Designing a minibinder against an IrrE-like domain

The target was a bacterial protein containing an IrrE N-terminal-like domain. Its site combined an exposed strand edge, a neighbouring loop, and a largely hydrophobic surface bordered by helices. The binder, 63 residues long, met it with two strands and a helix.

Target sequence: MRHGFKAQAERLSAEARLELGLDPAAPLDPSRYARHIGVVVLDFDDLEISAECKRRLLQTDSESWSGMTLKEGGVTAIIINPSHSRGRRSSTLMHELAHIILKHVPARVDVSTNGMLLLSDYSEDAEAEADWLAAAMLLPRDVLMRSRRRGETITNIAMAFGTSDQLCEWRIRMTGVDVQLKRAARR

Starting binder: MAKRKHFKYKIDDSEIYVSFYKKPDENDEDFKKYVQKFVDDVFDEAVISLIKEFRKIAKRKKK

Backbone model:
């Protein structure tokens, strides 16, 4: 991760809230932000597909895929696997939006295997940035500092911000929020 | 921890990137075989429908 990226992620999170007219501590809805920046979010229920295709996508193979991004005529559209939990859908959408916000370009990793399907993936550094930014957009560091200072539990924070407990716990650990609060209390 | 991997699928002027999960210990070749079979079995129908739905929305906005 490049120098200054973590600070940039916090600024982008605050700017997104400001642009939406939200309080700096308010939960951020990834779908609302997508629409704000001109990204179309498609409803899976609007797809005209066979019942068998739907069963495969939402039941049989539901754990294999997370979403699809379409780019055509300079417009980007995203559809998220609706069978996933609310927290997981939020993380997936925000992760893909993070690539768009950061202007990441997928690198070709392999040659075409069957003409139309290419492995086109982001570098490990780009994925780490997208993960970090997505988490910062959903759970700003200042929000976590205030919430944890007040003694709010991980479960209650995750519920209020529409994330999984696992993401919230990871975010608290990786930002050092609880460690900083302990050090401040001992001074 | 499972990592997101993206596969590009191109039809005419449309580019579709599909996110799949790859497990840390999963062999890259086995993963690619799985993705190819998944696309061959099911995903082409979903991709065609996605393009159709998107183009309906784009038409309405131009009018």
């Amino acid at each position: 991760m490049r120098h200054g990226f973590k600070a940039q992620a916090e600024r982008l999170s605050a700017e997104a809230r400001l642009e939406l007219g939200l309080d700096p501590a308010a939960p951020l809805d990834p779908s609302r932000y997508a629409r704000h920046i001109g990204v179309v979010v498609l409803d899976f229920d609007d797809l005209e597909i066979s019942a068998e295709c739907k069963r495969r996508l939402l039941q049989t193979d539901s754990e294999s895929w997370s979403g699809m991004t379409l780019k055509e005529g300079g417009v980007t559209a995203i559809i998220i696997n609706p069978s996933h939990s609310r927290g997981r859908r939020s993380s997936t959408l925000m992760h893909e939006l993070a690539h768009i916000i950061l202007k990441h370009v997928p690198a070709r990793v392999d040659v075409s295997t069957n003409g139309m399907l290419l492995l086109s993936d982001y570098s490990e550094d780009a994925e780490a940035e997208a993960d970090w930014l997505a988490a910062a957009m959903l759970l700003p560091r200042d929000v976590l500092m205030r919430s944890r200072r007040r003694g709010e539990t991980i479960t209650n924070i995750a519920m209020a911000f529409g994330t999984s407990d696992q993401l919230c716990e990871w975010r608290i650990r990786m930002t050092g929020v609880d460690v900083q609060l302990k050090r401040a209390a001992r001074r | 921890m499972a990592k997101r991997k993206h596969f590009k699928y191109k039809i005419d002027d449309s580019e579709i990137y599909v996110s799949f999960y790859k497990k840390p210990d999963e062999n890259d070749e086995d993963f690619k075989k799985y993705v190819q079979k998944f696309v061959d079995d099911v995903f082409d129908e979903a991709v065609i429908s996605l393009i159709k739905e998107f183009r309906k929305i784009a038409k309405r906005k131009k009018k």

Every structure and binding effect described here was computed, so each is a plausible guess rather than a measurement. Each design was made from the best one so far, the incumbent, and compared with it.

The first design changed binder Phe7 to Leu and Val35 to Ser. Phe7, in the first strand, lay against target Leu117 and Leu119, while Val35, in the helix, grazed Leu117. The pair was expected to hurt binding and was dropped. Leu7 only brushed target Leu119 and Ser120, and Ser35 had no steady partner. Together they probably left the loop's leucines less well covered.

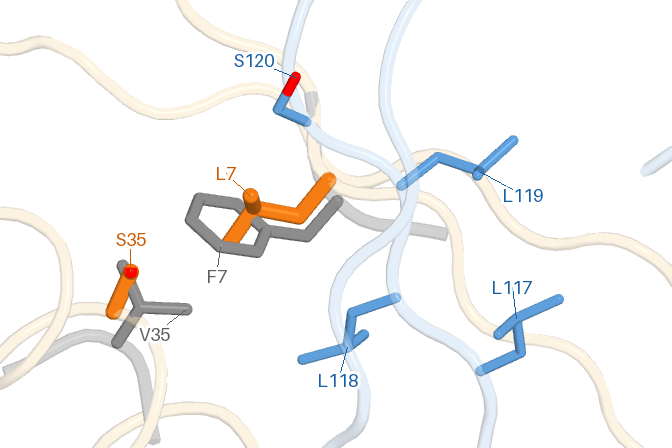
Binder Phe7 to Leu and Val35 to Ser near target Leu117 to Ser120, with old side chains gray, new ones orange and target residues blue. The close-ups each come from a single predicted structure, whose polar contacts are dashed; the text counts only contacts that most of the models share.

Next came binder Lys5 to Arg and Ser49 to Ala. Lys5 formed a salt bridge with target Asp121; Ser49, in the helix, touched target Leu47 and hydrogen-bonded to the Glu48 backbone. Predicted binding hardly moved, and the incumbent stayed. Arg5 kept the bridge and reached target Leu119, though it neared the like charge of Arg108. Ala49 lost the hydrogen bond, so small gains and losses may have cancelled.

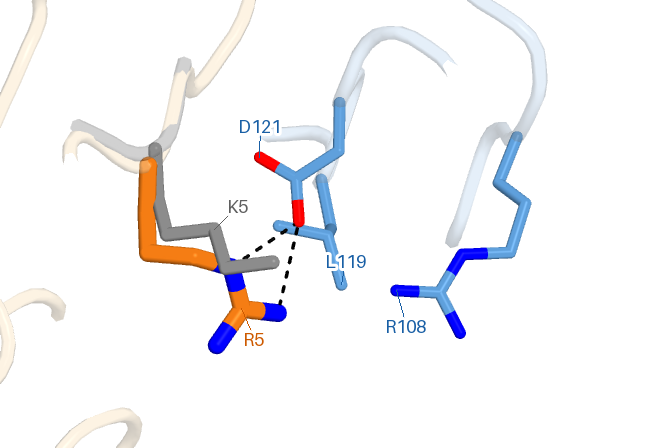
Binder Lys5 to Arg beside target Arg108, Leu119 and Asp121.

In the binder's second strand, Tyr17 to Ala was paired with Phe20 to Arg. The old rings rested on target Lys71 and Trp65, respectively. These edits were expected to hurt and were left behind. Ala17 retained only its backbone bond to target Thr69, while Arg20 lay on Ser64 and Trp65. Lost aromatic packing was a plausible cause, although the first strand also lost bonds to target Ser120 and Asp121.

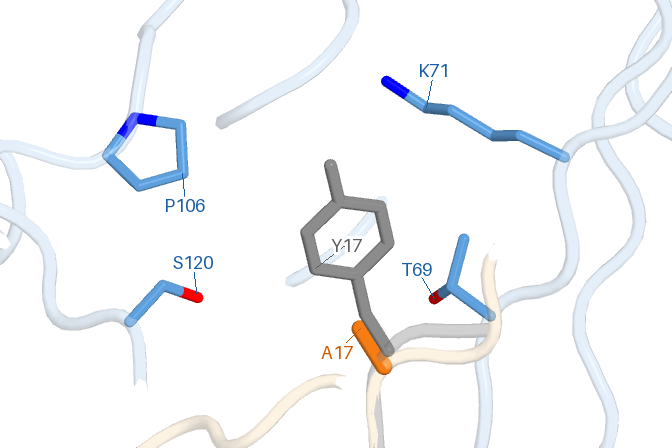
Binder Tyr17 to Ala near target Thr69, Lys71, Pro106 and Ser120.

Another design combined binder Lys5 to Arg, His6 to Tyr, Ser19 to Ile and Ala46 to Phe. Lys5 paired with target Asp121, His6 hydrogen-bonded to Glu96 and Asp121, and Ser19 bonded to Glu96 and the target's strand edge. Ala46, in the helix, scarcely reached target Ile49, Cys53 and Leu57. The combination was expected to help, and it became the incumbent.

Phe46 now nestled among target Phe44, Leu47, Leu57, Trp65, Met68 and Ile79. Tyr6 kept the hydrogen bond to target Glu96, Ile19 packed against Gly67 and Glu96 with its strand pairing intact, and Arg5 held the salt bridge. Filling a hydrophobic hollow with a ring was an attractive explanation, but no edit could be credited alone.

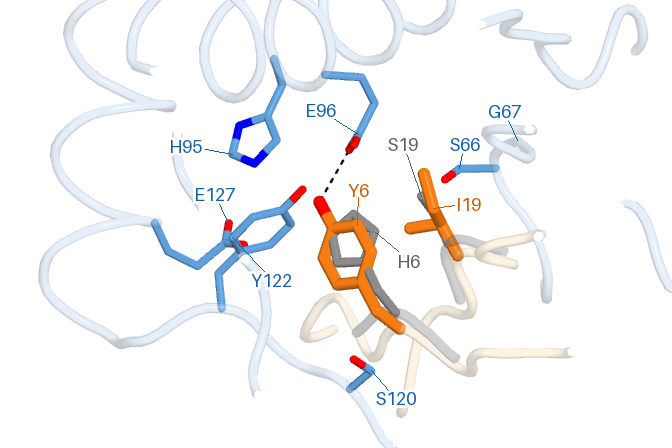
Binder His6 to Tyr and Ser19 to Ile around target Ser66, Gly67, His95, Glu96 and Tyr122.

Binder Asp13 to Lys then came with Leu50 to Ala. Asp13, in the loop between the strands, barely met target Lys71 and Glu72; Leu50, in the helix, packed against Leu47, Met68 and Ile79. The model expected this to help, and both edits were carried forward. Lys13 settled against target Glu72, where a positive charge presumably suited better than a negative one. Ala50 gave up most of its packing, perhaps easing crowding beside binder Phe46, which touched the same target residues.

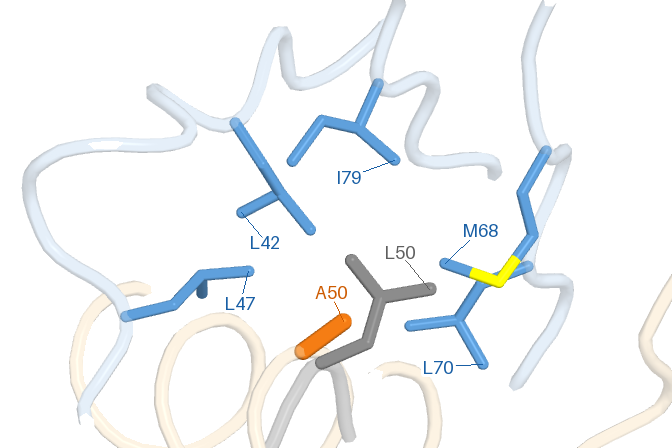
Binder Leu50 to Ala facing target Leu42, Leu47, Met68, Leu70 and Ile79.

The following design made binder Arg5 to Ala, Phe20 to Met, Tyr34 to Phe and Ile57 to Val. On the target, Arg5 engaged Leu119 and Asp121, Phe20 touched Trp65, Tyr34 hydrogen-bonded to Asp61 and Ser64, and Ile57 touched Val40. This set was expected to hurt badly and was discarded. Ala5 lost the salt bridge, and Phe34 packed without its hydrogen bonds. Met20 shifted to target Ser64 and Val57 to Leu42. The lost bridge was one suspect among several.

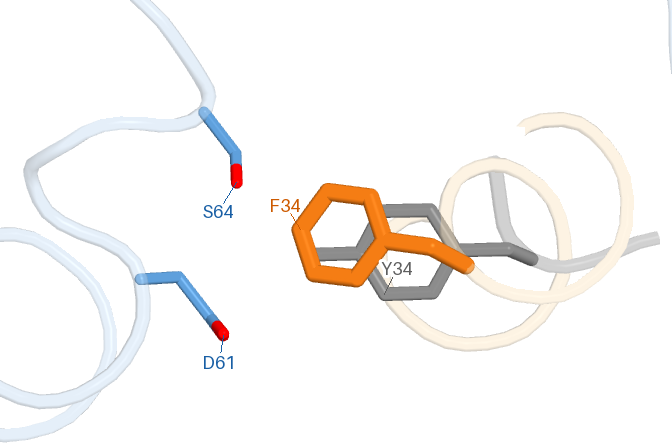
Binder Tyr34 to Phe beside target Asp61 and Ser64.

Binder Glu15 to Asp, Glu29 to Asp, Phe38 to Met and Glu45 to Gln were tried together. Glu15 paired through its backbone with target Lys71, Glu29 grazed Thr113, Phe38 leaned on Asp61 and Trp65, and Glu45 hydrogen-bonded to Ser50 beside Ile49 and Cys53. No real change in binding was expected, so the incumbent remained. Asp29 had no steady contact, but Asp15, Met38 and Gln45 preserved most of the old interactions, probably explaining the tolerance.

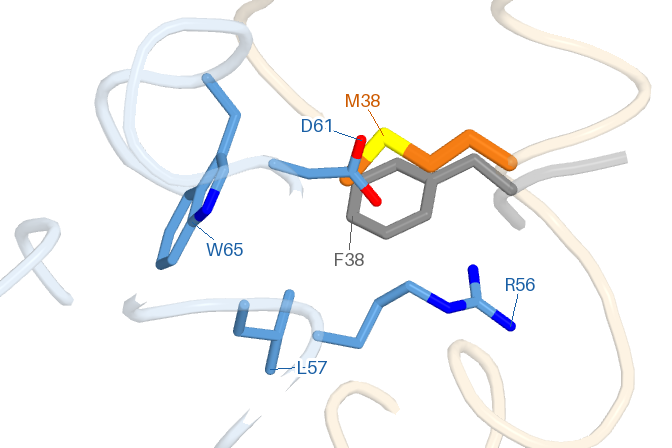
Binder Phe38 to Met among target Arg56, Leu57, Asp61 and Trp65.

Farther along the binder's helix came Glu53 to Asp and Phe54 to Tyr. Glu53 touched target Leu47 and the similarly charged Asp46; Phe54 covered Val40, Leu42, Leu70, Glu72, Val75 and Ala77. This was expected neither to help nor to hurt, and was not kept. Asp53 still faced a like charge. Tyr54 held most of the packing and bonded to the backbone of target Glu72, suggesting that either ring fitted.

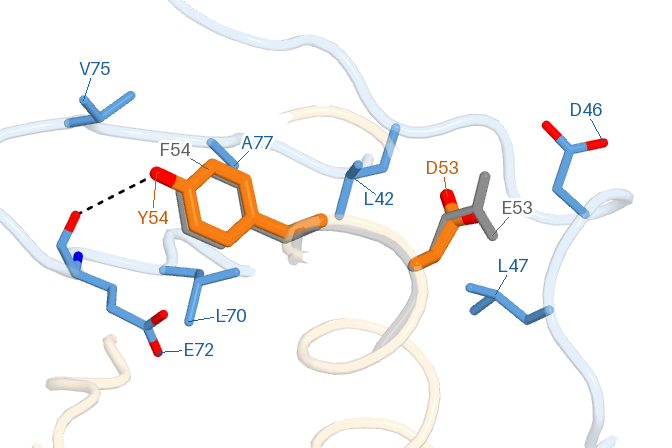
Binder Glu53 to Asp and Phe54 to Tyr near target Asp46, Leu47, Leu70, Glu72 and Val75.

Binder Arg5 to Glu and Tyr34 to Met altered the residue bridging to target Asp121 and the one bonding to Asp61 and Ser64. The expectation was that they would hurt, and the incumbent stood. Glu5 made only glancing contact, and Met34 touched just target Ser64. An acid facing an aspartate was a likely liability, though losing the ring could also have mattered.

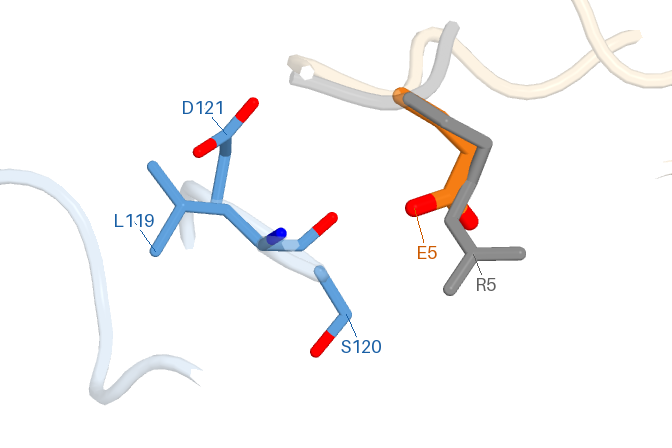
Binder Arg5 to Glu beside target Leu119, Ser120 and Asp121.

Then came binder Glu15 to Arg and Gln36 to Met. Glu15 was backbone-bonded to target Lys71, and Gln36, in the helix, lay on Leu117. They were expected to hurt a great deal and were dropped. Both contacts survived, however, leaving the size of the loss poorly explained. Arg15 may have been unwelcome near the target's lysine, and binder Phe43 lost its packing against target Leu57 and Trp65.

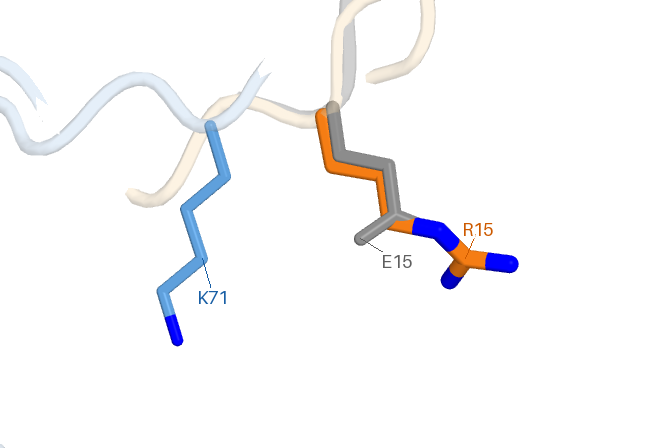
Binder Glu15 to Arg next to target Lys71.

Both binder strands were edited with Lys8 to Leu and Ile16 to Phe. Lys8 paired with the backbone of target Leu118, while Ile16 packed on Met68 and Leu70. This design, expected to hurt binding, was set aside. Leu8 added packing on target Leu118 and Phe16 kept the old partners, so local contacts offered no clear reason. Binder Phe43 again lost target Leu57 and Trp65, possibly because the added bulk displaced the helix.

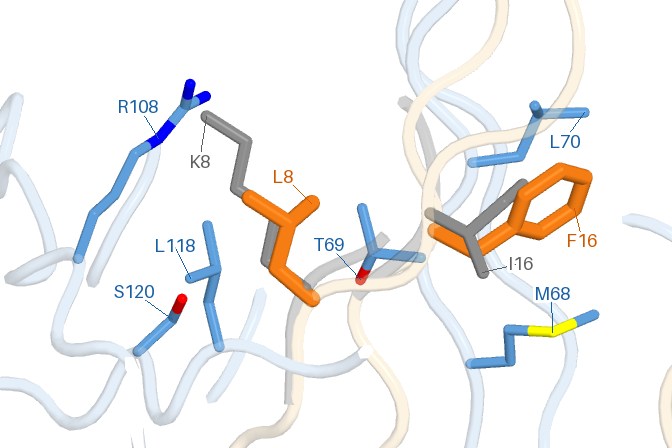
Binder Lys8 to Leu and Ile16 to Phe near target Met68, Leu70, Arg108 and Leu118.

Binder Tyr21 to Leu was combined with Tyr34 to Phe. Tyr21, in the second strand, bonded to the backbone of target Ser64 and lay on Ser66; Tyr34 hydrogen-bonded to Asp61 and Ser64. The two were expected to help, giving a new incumbent. Leu21 kept the backbone bond and fitted against target Ser64, Trp65 and Ser66, while Phe34 packed on Asp61 and Ser64. Closer packing may have outweighed the lost hydrogen bonds. Evidently Phe34, also present in an earlier losing design, could be accommodated.

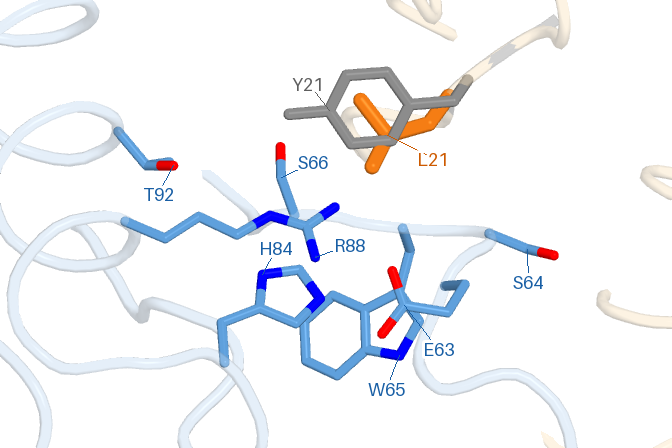
Binder Tyr21 to Leu near target Ser64, Trp65, Ser66 and Arg88.

The next edits were binder Phe20 to Leu and Asp41 to Glu. Phe20 by now only skimmed target Ser64 and Trp65, and Asp41, in the helix, formed a salt bridge with Arg56. Binding was expected to stay about level, and neither edit was adopted. Leu20 remained peripheral and Glu41 kept the bridge, so either acid seemed to serve.

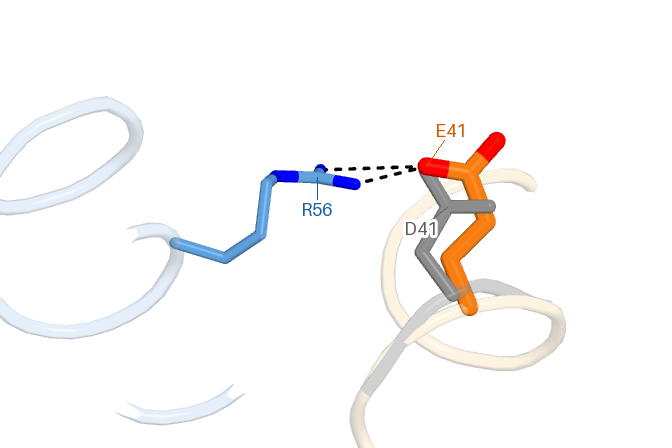
Binder Asp41 to Glu facing target Arg56.

Binder Glu45 to Gly was tested with Glu53 to His. Glu45 hydrogen-bonded to target Ser50 and touched Ile49 and Cys53; Glu53 lay against Asp46 and Leu47. Once more, the expected effect was negligible and the incumbent held. Gly45 surrendered nearly all contact, whereas His53 removed the like-charge pairing and also reached target Leu42. These effects may have offset each other.

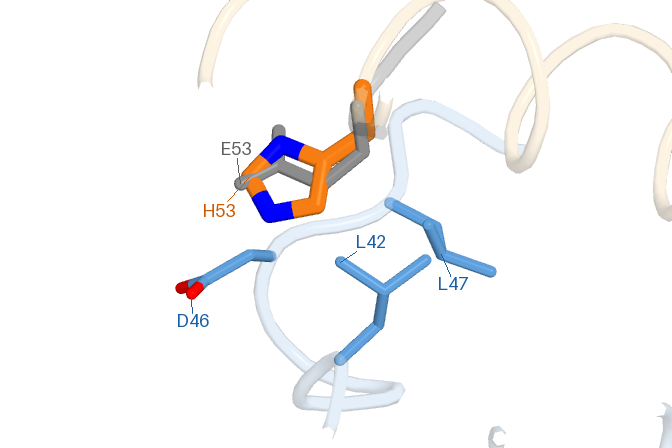
Binder Glu53 to His beside target Leu42, Asp46 and Leu47.

Binder Phe7 to Leu returned, now with Phe34 to His. Phe7 rested on target Leu117 and Leu119, and Phe34 on Asp61 and Ser64. They were expected to make little difference and were not carried forward. His34 hydrogen-bonded to target Ser64, and Leu7 this time held both leucines. The first design's loss may therefore have come from binder Ser35 or from the different surrounding sequence.

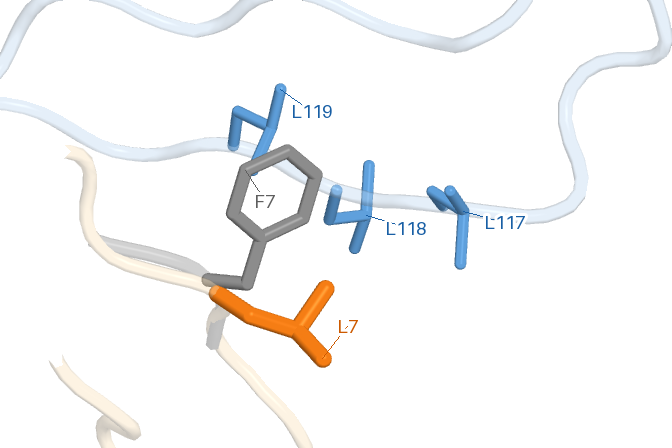
Binder Phe7 to Leu against target Leu117, Leu118 and Leu119.

The best design overall was thus the one that introduced Leu21 and Phe34, on top of binder Arg5, Tyr6, Lys13, Ile19, Phe46 and Ala50. It was predicted to bind far better than the start, with a confidently modelled interface.

Final binder: MAKRRYFKYKIDKSEIYVIFLKKPDENDEDFKKFVQKFVDDVFDEFVISAIKEFRKIAKRKKK

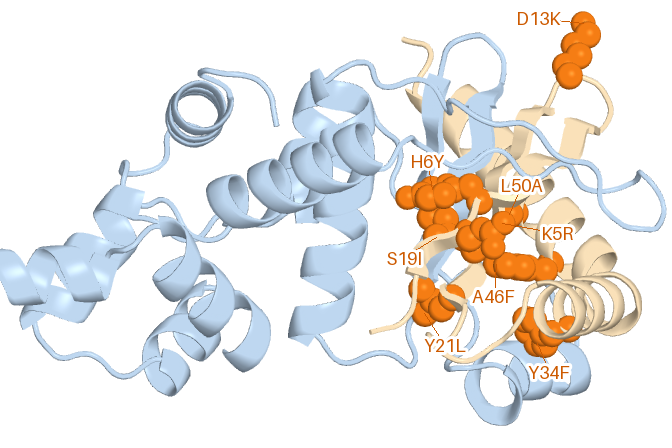
The final complex, with the target pale blue, the binder pale orange and side chains that differ from the start as orange spheres.

For this target, the predictions favored two binder strands pairing by backbone, one with target Leu118 and Ser120, the other along Ser64 to Lys71. On these strands they favored a hydrophobic residue at binder position 7, and the best design had Tyr6 and Ile19 against target Glu96, with Leu21 against Trp65. In the helix they favored Phe46 in the hydrophobic hollow, accompanied by a small residue at 50, and rings at 34 and 54.

Around this core, the predictions favored positive side chains at binder positions 5 and 13, facing target Asp121 and Glu72, and an acid at 41 facing Arg56. They argued against removing or reversing the charge at binder position 5, placing Arg at 15, enlarging 16, or trimming Tyr17 and Val35, although each warning came from edits made in combination.